User: The target is AP complex subunit sigma from Neognathae.

Target sequence: MRFMLLFSRQGKLRLQKWYLATADKDKKKMVRELMQVVLARKPKMCSFLEWRDLKVVYKRYASLYFCCAIEGQDNELITLELIHRYVELLDKYFGSGLGQPEVNPKPP

Starting nanobody, numbered sequentially along the chain: EVQLVESGGGQVETGGSLRLSCQASGSIFDILAIAWFRQRPGKEREFVATISTLTGKTTYGSSVKGRFTISRDNAKSTVYLQMNSLKPEDTAVYYCYARSFDGDSWGQGTQVTVSS

The two are predicted to dock like this:
């Protein structure tokens, strides 16, 4: 895996994780380009695409896109499963995990 | 920023039913979950129910499980709390709450009163 992005349907980047050393200028360019490509896809297009010399696996959950860039030898289906597991973890801390004392907001 | 407006509160007899609504507006696409909390007289605000925008999964507080149902209408940006088999101890101010990437938002609350 080269990197993972989490961004909104409106193109707002929420998280980026880079697994290969990359200059900040190149990160910004790659993020902008990949978000444009993914956001332009129609809702029923498949979760896989080719972009530059990489494979891209993405999945939309409501208004958020989870997007992973992987190398040609990497497995797309395993990557999609990693995205599903990441969503479950995120949901535990920000969604359905509400009700647990460590997750609940403090009253205003 | 997210704004939340509750409605549907009122007075009802024990054993009755009531449906609360929470209308979300503003940065609604950043919302990760919508929940209901309540504050009973003399008590701290407590969790009632939540629905995830990511997975649709619901979670309930132990005192309301089986009696209350949370649901969402995505087209109307509205979350509902159906409250059945109401008891006097359900009397509280019910607050809608949204957790988003930009932080938390609270509604102003709606009063629910369950009479004997």
């Amino acid at each position: 895996m080269r990197f993972m992005l989490l961004f909104s349907r409106q193109g707002k980047l929420r998280l980026q994780k880079w697994y290969l050393a990359t200059a900040d200028k190149d990160k910004k360019k790659m993020v902008r380009e990949l978000m444009q490509v993914v956001l332009a896809r129609k809702p029923k297009m498949c979760s896989f695409l080719e972009w530059r010399d990489l494979k891209v696996v993405y999945k939309r959950y409501a208004s958020l896109y989870f997007c992973c860039a992987i190398e040609g030898q990497d497995n797309e289906l395993i990557t999609l499963e990693l995205i599903h597991r990441y969503v479950e973890l995120l949901d535990k801390y920000f969604g359905s995990g509400l009700g647990q004392p460590e997750v609940n907001p403090k009253p205003p | 920023e997210v704004q939340l407006v509750e409605s549907g509160g009122g007075q009802v007899e024990t054993g009755g039913s009531l449906r609360l609504s929470c209308q979300a507006s503003g940065s609604i696409f950043d919302i990760l979950a919508i929940a209901w909390f309540r504050q009973r007289p003399g008590k701290e605000r407590e969790f009632v129910a939540t629905i995830s925008t990511l997975t649709g999964k619901t979670t309930y507080g132990s005192s309301v499980k089986g009696r209350f149902t949370i649901s969402r209408d995505n087209a109307k940006s509205t979350v509902y709390l159906q409250m059945n088999s109401l008891k006097p101890e359900d009397t509280a101010v019910y607050y809608c709450y949204a957790r988003s990437f930009d932080g938390d938002s609270w509604g102003q609350g709606t009063q629910v009163t369950v009479s004997s």

Reply: All structures and effects here are computed predictions, and none has been confirmed by experiment.

User: What does p.Phe29Thr/p.Asp30Ile/p.Thr50Ser/p.Asp102Glu do to the nanobody?

Reply: Predicted affinity decreases sharply, and no reliable pose emerges. In the parent, here the starting design, CDR1's Phe29 rests on target Arg9, Gln10 and Ser63, while binder Asp30 forms a salt bridge with target Arg14. Isoleucine cannot pair with that charge, which may contribute.

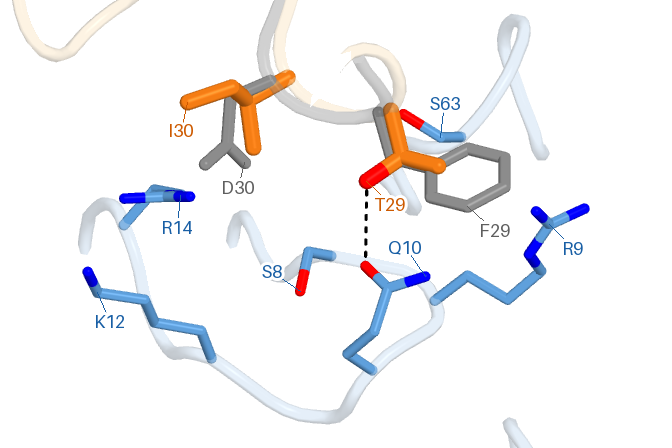
Binder p.Phe29Thr/p.Asp30Ile near target Arg9, Gln10, Arg14 and Ser63, with old side chains gray, new ones orange and target residues blue. Dashes in these pictures mark polar contacts in a single prediction; the text follows the consensus of the predictions, so the two can differ.

User: What about p.Phe29Asp/p.Arg99Lys?

Reply: The pair is predicted to be harmless. Binder Asp29 gains a salt bridge to target Arg9 and a hydrogen bond to Gln10. In CDR3, Lys99 loses arginine's hydrogen bonds to the target backbone at Tyr93 and Val103. Gain and loss may cancel, and the parent stays.

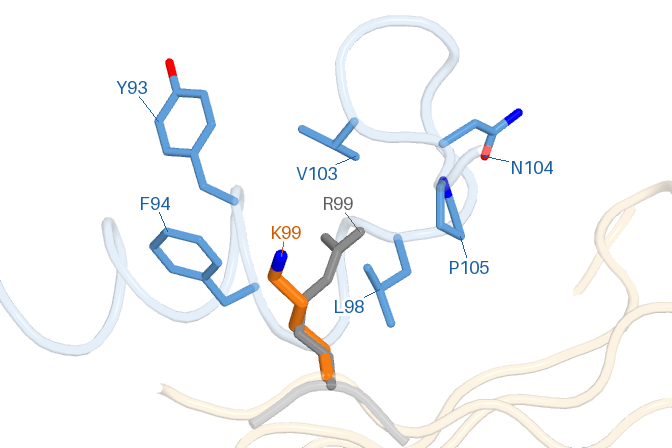
Binder p.Arg99Lys beside target Tyr93, Phe94 and Val103.

User: And p.Ala33Asn?

Reply: This mutant is expected to be a weaker binder. In CDR1, Ala33 sits against target Gly95, whereas asparagine touches Leu98 instead. It may suffer from placing a polar group at the interface without a hydrogen-bond partner on the target.

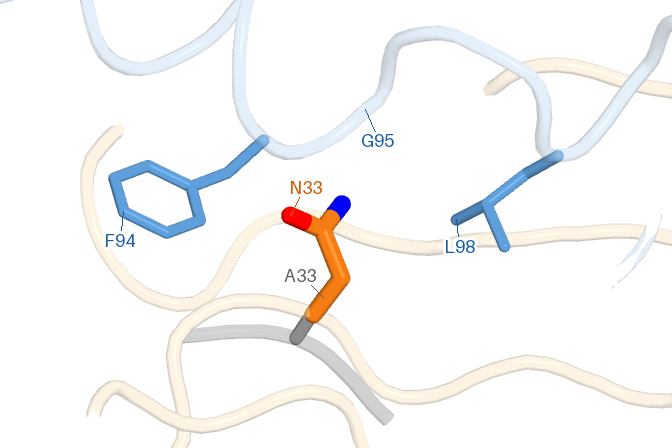
Binder p.Ala33Asn with target Phe94, Gly95 and Leu98.

User: How does p.Phe29Gln fare?

Reply: Predicted affinity is about the same, so the parent is kept. Binder Gln29 loses contact with target Arg9 but retains Gln10 and the backbone hydrogen bond to Ser63. The aromatic ring appears dispensable.

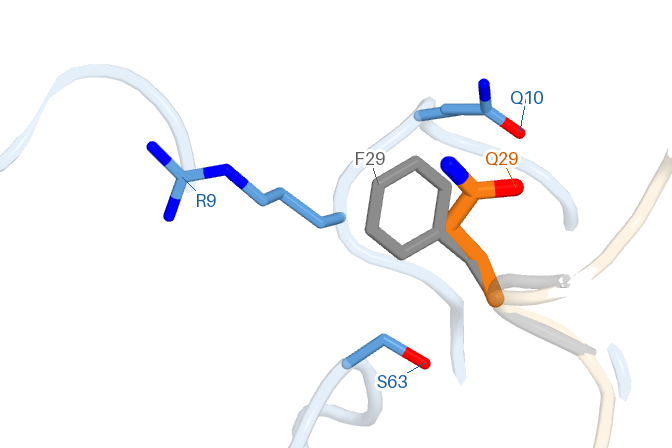
Binder p.Phe29Gln with target Arg9, Gln10 and Ser63.

User: What happens with p.Phe29Tyr/p.Asp30Lys/p.Phe101Tyr/p.Asp102Phe?

Reply: The set is predicted to be very harmful, leaving no dependable pose. The parent's Asp30 and Asp102 both pair with target Arg14, and Asp102 also with Lys12. Removing both acids and bringing a lysine to this positive patch is a plausible cause.

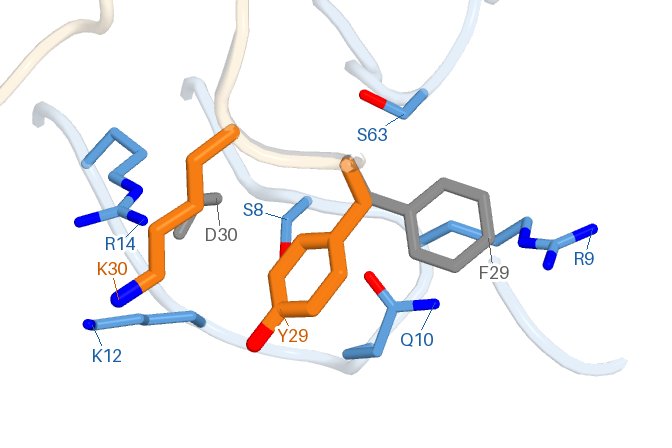
Binder p.Phe29Tyr/p.Asp30Lys laid onto the parent's pose, near target Arg9, Lys12, Arg14 and Ser63.

User: What does p.Ala33Arg/p.Thr53Val do?

Reply: Predicted affinity increases, and this mutant becomes the parent. Binder Arg33 keeps the contact with target Gly95, adds Phe94 and Leu98, and makes a salt bridge and a hydrogen bond with Asp91, the latter to its backbone. CDR2's position 53 only grazes target Ala62 either way. Arginine's reach and charge look like the explanation, though neither substitution is tested alone.

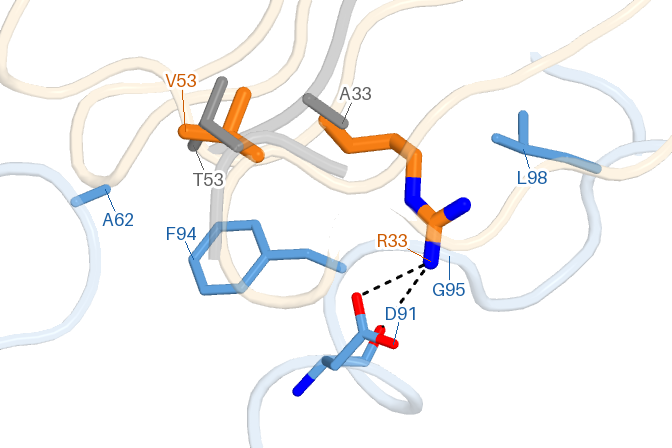
Binder p.Ala33Arg/p.Thr53Val with target Ala62, Asp91, Phe94, Gly95 and Leu98.

User: And p.Arg33His/p.Ser52Arg?

Reply: A much weaker binder is expected. Binder His33 keeps the packing but loses the salt bridge to target Asp91. In CDR2, Arg52 merely leans on Asp91, where serine formed a hydrogen bond. Losing those polar links to the acid may be the cost.

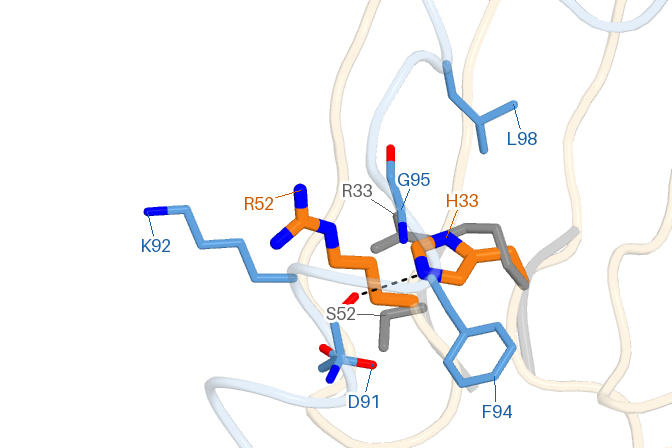
Binder p.Arg33His/p.Ser52Arg around target Asp91, Phe94 and Gly95.

User: How about p.Ile28Thr/p.Ile31Leu/p.Thr55Leu/p.Ser100Thr?

Reply: Together they are predicted to be helpful, and all are carried forward. In CDR2, Thr55 touches only target Asp91, while leucine spreads across Tyr61, Val87, Glu88 and Asp91. The other new residues make no lasting contact. Added hydrophobic packing against the target's helix is therefore a likely, though unisolated, reason.

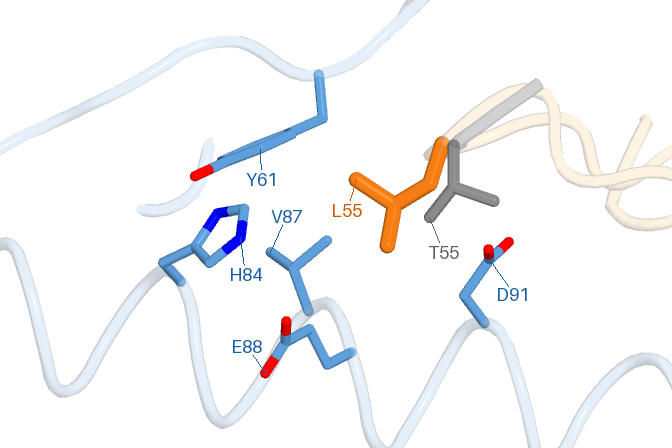
Binder p.Thr55Leu with target Tyr61, Val87, Glu88 and Asp91.

User: What is the effect of p.Leu32Lys?

Reply: The mutant is expected to be a stronger binder and becomes the parent. This CDR1 residue lies against target Phe94 both before and after, so the contacts do not explain the gain.

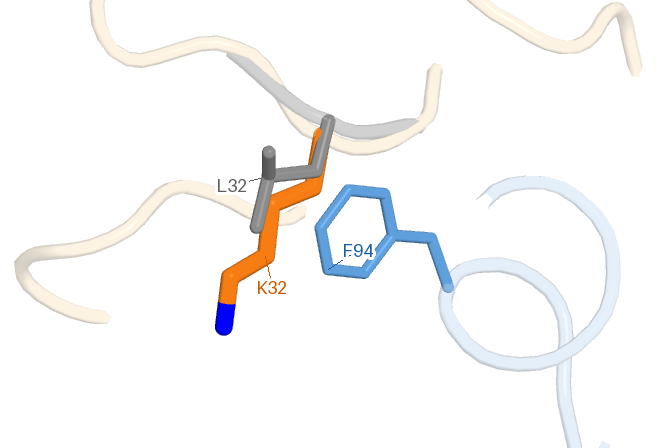
Binder p.Leu32Lys beside target Phe94.

User: And p.Ser52Thr/p.Val53Arg/p.Tyr97Asp/p.Phe101Leu?

Reply: Predicted affinity decreases steeply, with no trustworthy pose. In the parent's CDR3, Tyr97 rests on target Pro105, and Phe101 on Arg14, Leu64 and Phe94. Losing both rings could strip away nonpolar packing, but the CDR2 substitutions may matter too.

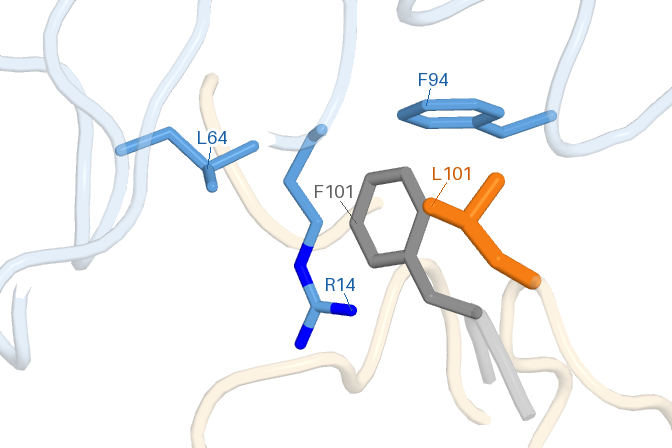
Binder p.Phe101Leu laid onto the parent's pose, near target Arg14, Leu64 and Phe94.

User: What does p.Arg33Ser/p.Tyr97Arg give?

Reply: It is predicted to be very harmful. The pose shifts, and binder Ser33 offers only a hydrogen bond to the backbone of target Phe94. Binder Arg97 leaves target Pro105, and framework Phe37 loses Leu98, Asn104 and Pro105. The original side chains may help seat the nanobody.

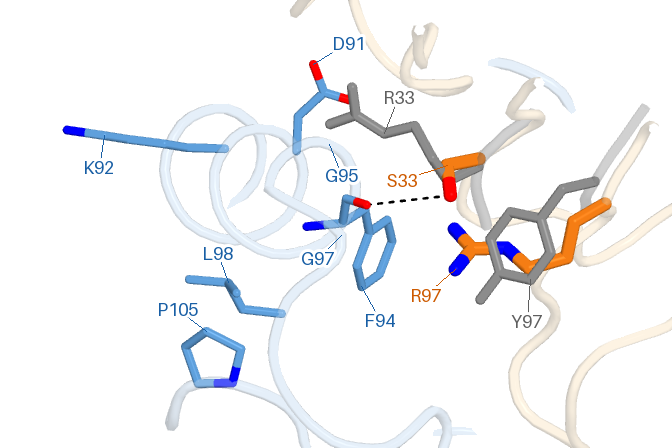
Binder p.Arg33Ser/p.Tyr97Arg with target Asp91, Phe94, Gly97 and Pro105.

User: What about p.Leu55Ile/p.Tyr97Phe?

Reply: Predicted affinity decreases greatly. Binder Phe97 still meets target Pro105, but Ile55 loses Tyr61, Val87 and Glu88, along with the backbone hydrogen bond to Asp91. Isoleucine branches closer to the backbone than leucine and may fit this surface poorly.

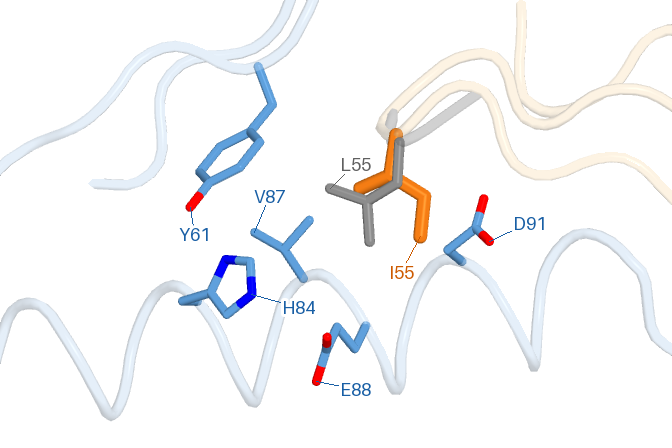
Binder p.Leu55Ile with target Tyr61, Val87, Glu88 and Asp91.

User: How does p.Arg33Tyr/p.Leu55Tyr/p.Arg99Val/p.Asp104Glu fare?

Reply: It is expected to be a far weaker binder, and its placement is uncertain. The parent's Arg33 donates a hydrogen bond to the target backbone at Asp91, and its Arg99 does so at Phe94 and Ser96. Losing both, along with binder Leu55's fit, may undo the interface.

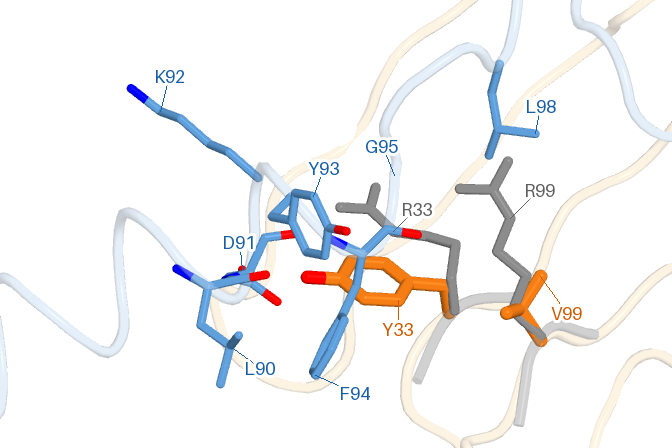
Binder p.Arg33Tyr/p.Arg99Val laid onto the parent's pose, near target Asp91, Phe94 and Leu98.

User: And p.Phe29Leu/p.Lys32Glu/p.Arg33Phe/p.Arg99Tyr?

Reply: The combination is predicted to be severely harmful, with no reliable pose. Aromatic rings are probably poor replacements for the binder's flexible, hydrogen-bonding arginines, although the charge reversal at binder position 32 could also contribute.

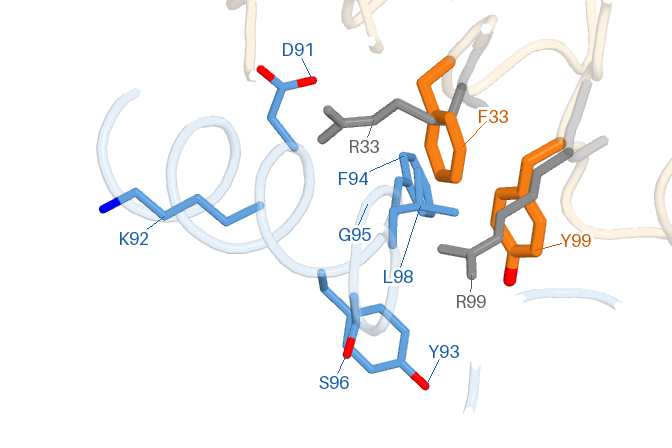
Binder p.Arg33Phe/p.Arg99Tyr laid onto the parent's pose, near target Asp91, Phe94 and Ser96.

User: What does p.Phe29Asp/p.Arg99Lys do on the current parent?

Reply: Here predicted affinity decreases. Binder Asp29 again pairs with target Arg9, but Lys99 gives up Ser96 and Leu98, and binder Arg33 loses Phe94. The same pair is neutral in the starting design, so its effect seems to depend on the surrounding residues.

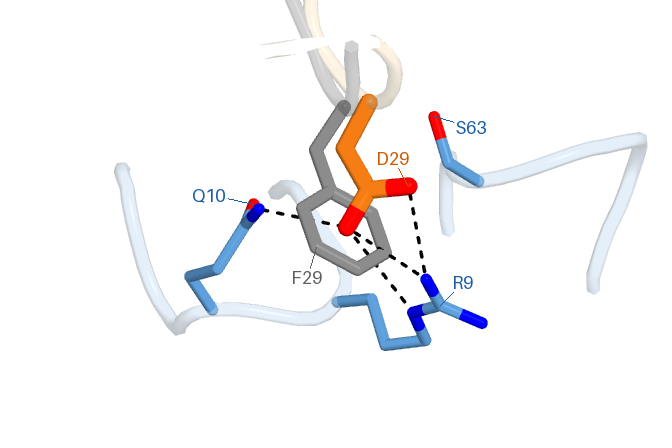
Binder p.Phe29Asp with target Arg9, Gln10 and Ser63.

User: What about p.Ser52Asn/p.Leu55Ala/p.Arg99Ser/p.Asp102Tyr?

Reply: A much weaker binder is expected, and no dependable pose is found. Binder Ala55 and Ser99 are probably too short to preserve leucine's packing and arginine's hydrogen bonds. The link from binder Ser52 to target Asp91 is also at risk.

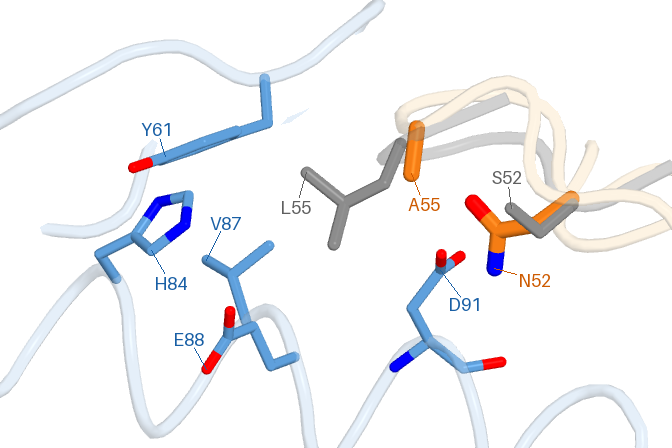
Binder p.Ser52Asn/p.Leu55Ala laid onto the parent's pose, near target Tyr61, Val87 and Asp91.

User: And p.Gly56Gln/p.Arg99Tyr/p.Phe101Pro/p.Asp102Asn?

Reply: Predicted affinity decreases drastically. Binder Gln56 gains contact with target Ala62, but CDR3 largely lets go: Tyr99 only brushes target Phe94, and Pro101 and Asn102 hold no stable contact. That lost grip probably outweighs the gain.

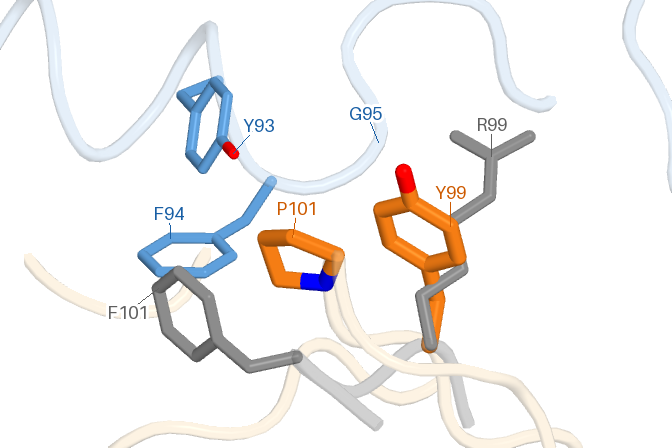
Binder p.Arg99Tyr/p.Phe101Pro near target Tyr93, Phe94 and Gly95, with the parent laid onto the new pose.

User: What does p.Tyr97Phe do alone?

Reply: It is predicted to be harmless, and the parent stays. Either ring rests on target Pro105, so the hydroxyl seems unnecessary. This points to p.Leu55Ile as the damaging substitution in the earlier pair.

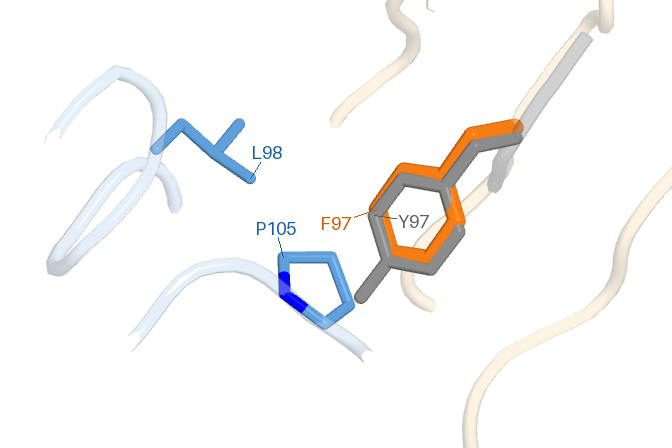
Binder p.Tyr97Phe with target Leu98 and Pro105.

User: How about p.Ser52Thr/p.Leu54Phe?

Reply: The pair is predicted to be very harmful. Binder Thr52 keeps the hydrogen bond to target Asp91, and Phe54 adds Leu64 and Leu90 to leucine's contacts. However, binder Arg99 loses target Ser96 and Leu98, and binder Phe37 also loses Leu98. Extra bulk in CDR2 may disturb the fit elsewhere.

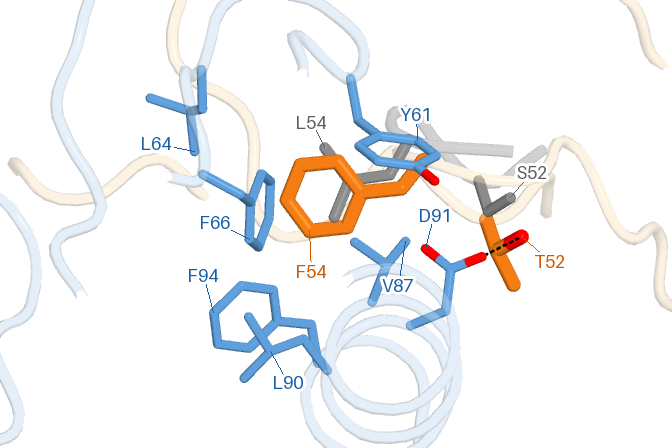
Binder p.Ser52Thr/p.Leu54Phe with target Tyr61, Leu64, Phe66, Leu90, Asp91 and Phe94.

User: Which design is best overall?

Reply: It carries p.Ile28Thr/p.Ile31Leu/p.Leu32Lys/p.Ala33Arg/p.Thr53Val/p.Thr55Leu/p.Ser100Thr. Its modelled interface is confident, and it is expected to be a far stronger binder than the starting design.

Its sequence: EVQLVESGGGQVETGGSLRLSCQASGSTFDLKRIAWFRQRPGKEREFVATISVLLGKTTYGSSVKGRFTISRDNAKSTVYLQMNSLKPEDTAVYYCYARTFDGDSWGQGTQVTVSS

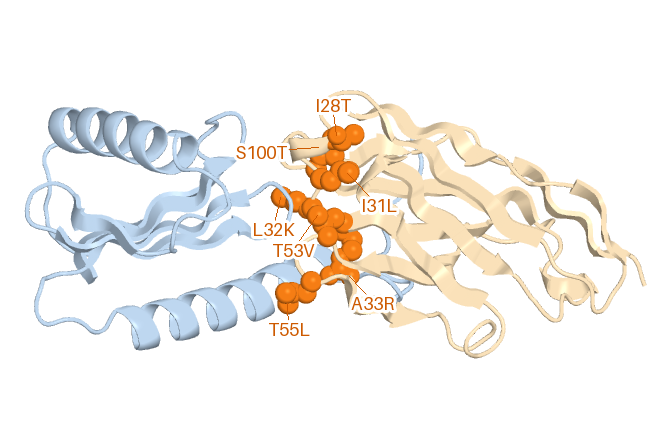
The whole final complex, with the target pale blue, the binder pale orange and side chains that differ from the start as orange spheres.

User: What does this target want from a binder?

Reply: The predictions favor a close fit around target Asp91, Phe94 and Leu98. On the binder, that means long arginines at 33 and 99 to hydrogen-bond with the target backbone, a small serine at 52 for Asp91, and leucines at 54 and 55 against Tyr61 and Val87. Lysine is preferred to leucine at 32, for unclear reasons.

Further out, the favored binder keeps Asp30 and Phe101 against target Arg14, an aromatic ring at 97 on Pro105, and framework Phe37, Phe47 and Trp106 along the target's tail. Binder position 29 tolerates glutamine.

The predictions argue against asparagine at 33, isoleucine at 55, extra bulk at 52 and 54, replacing either arginine, and removing the acids near target Arg14. Most of those warnings come from combined substitutions, so individual blame remains an inference.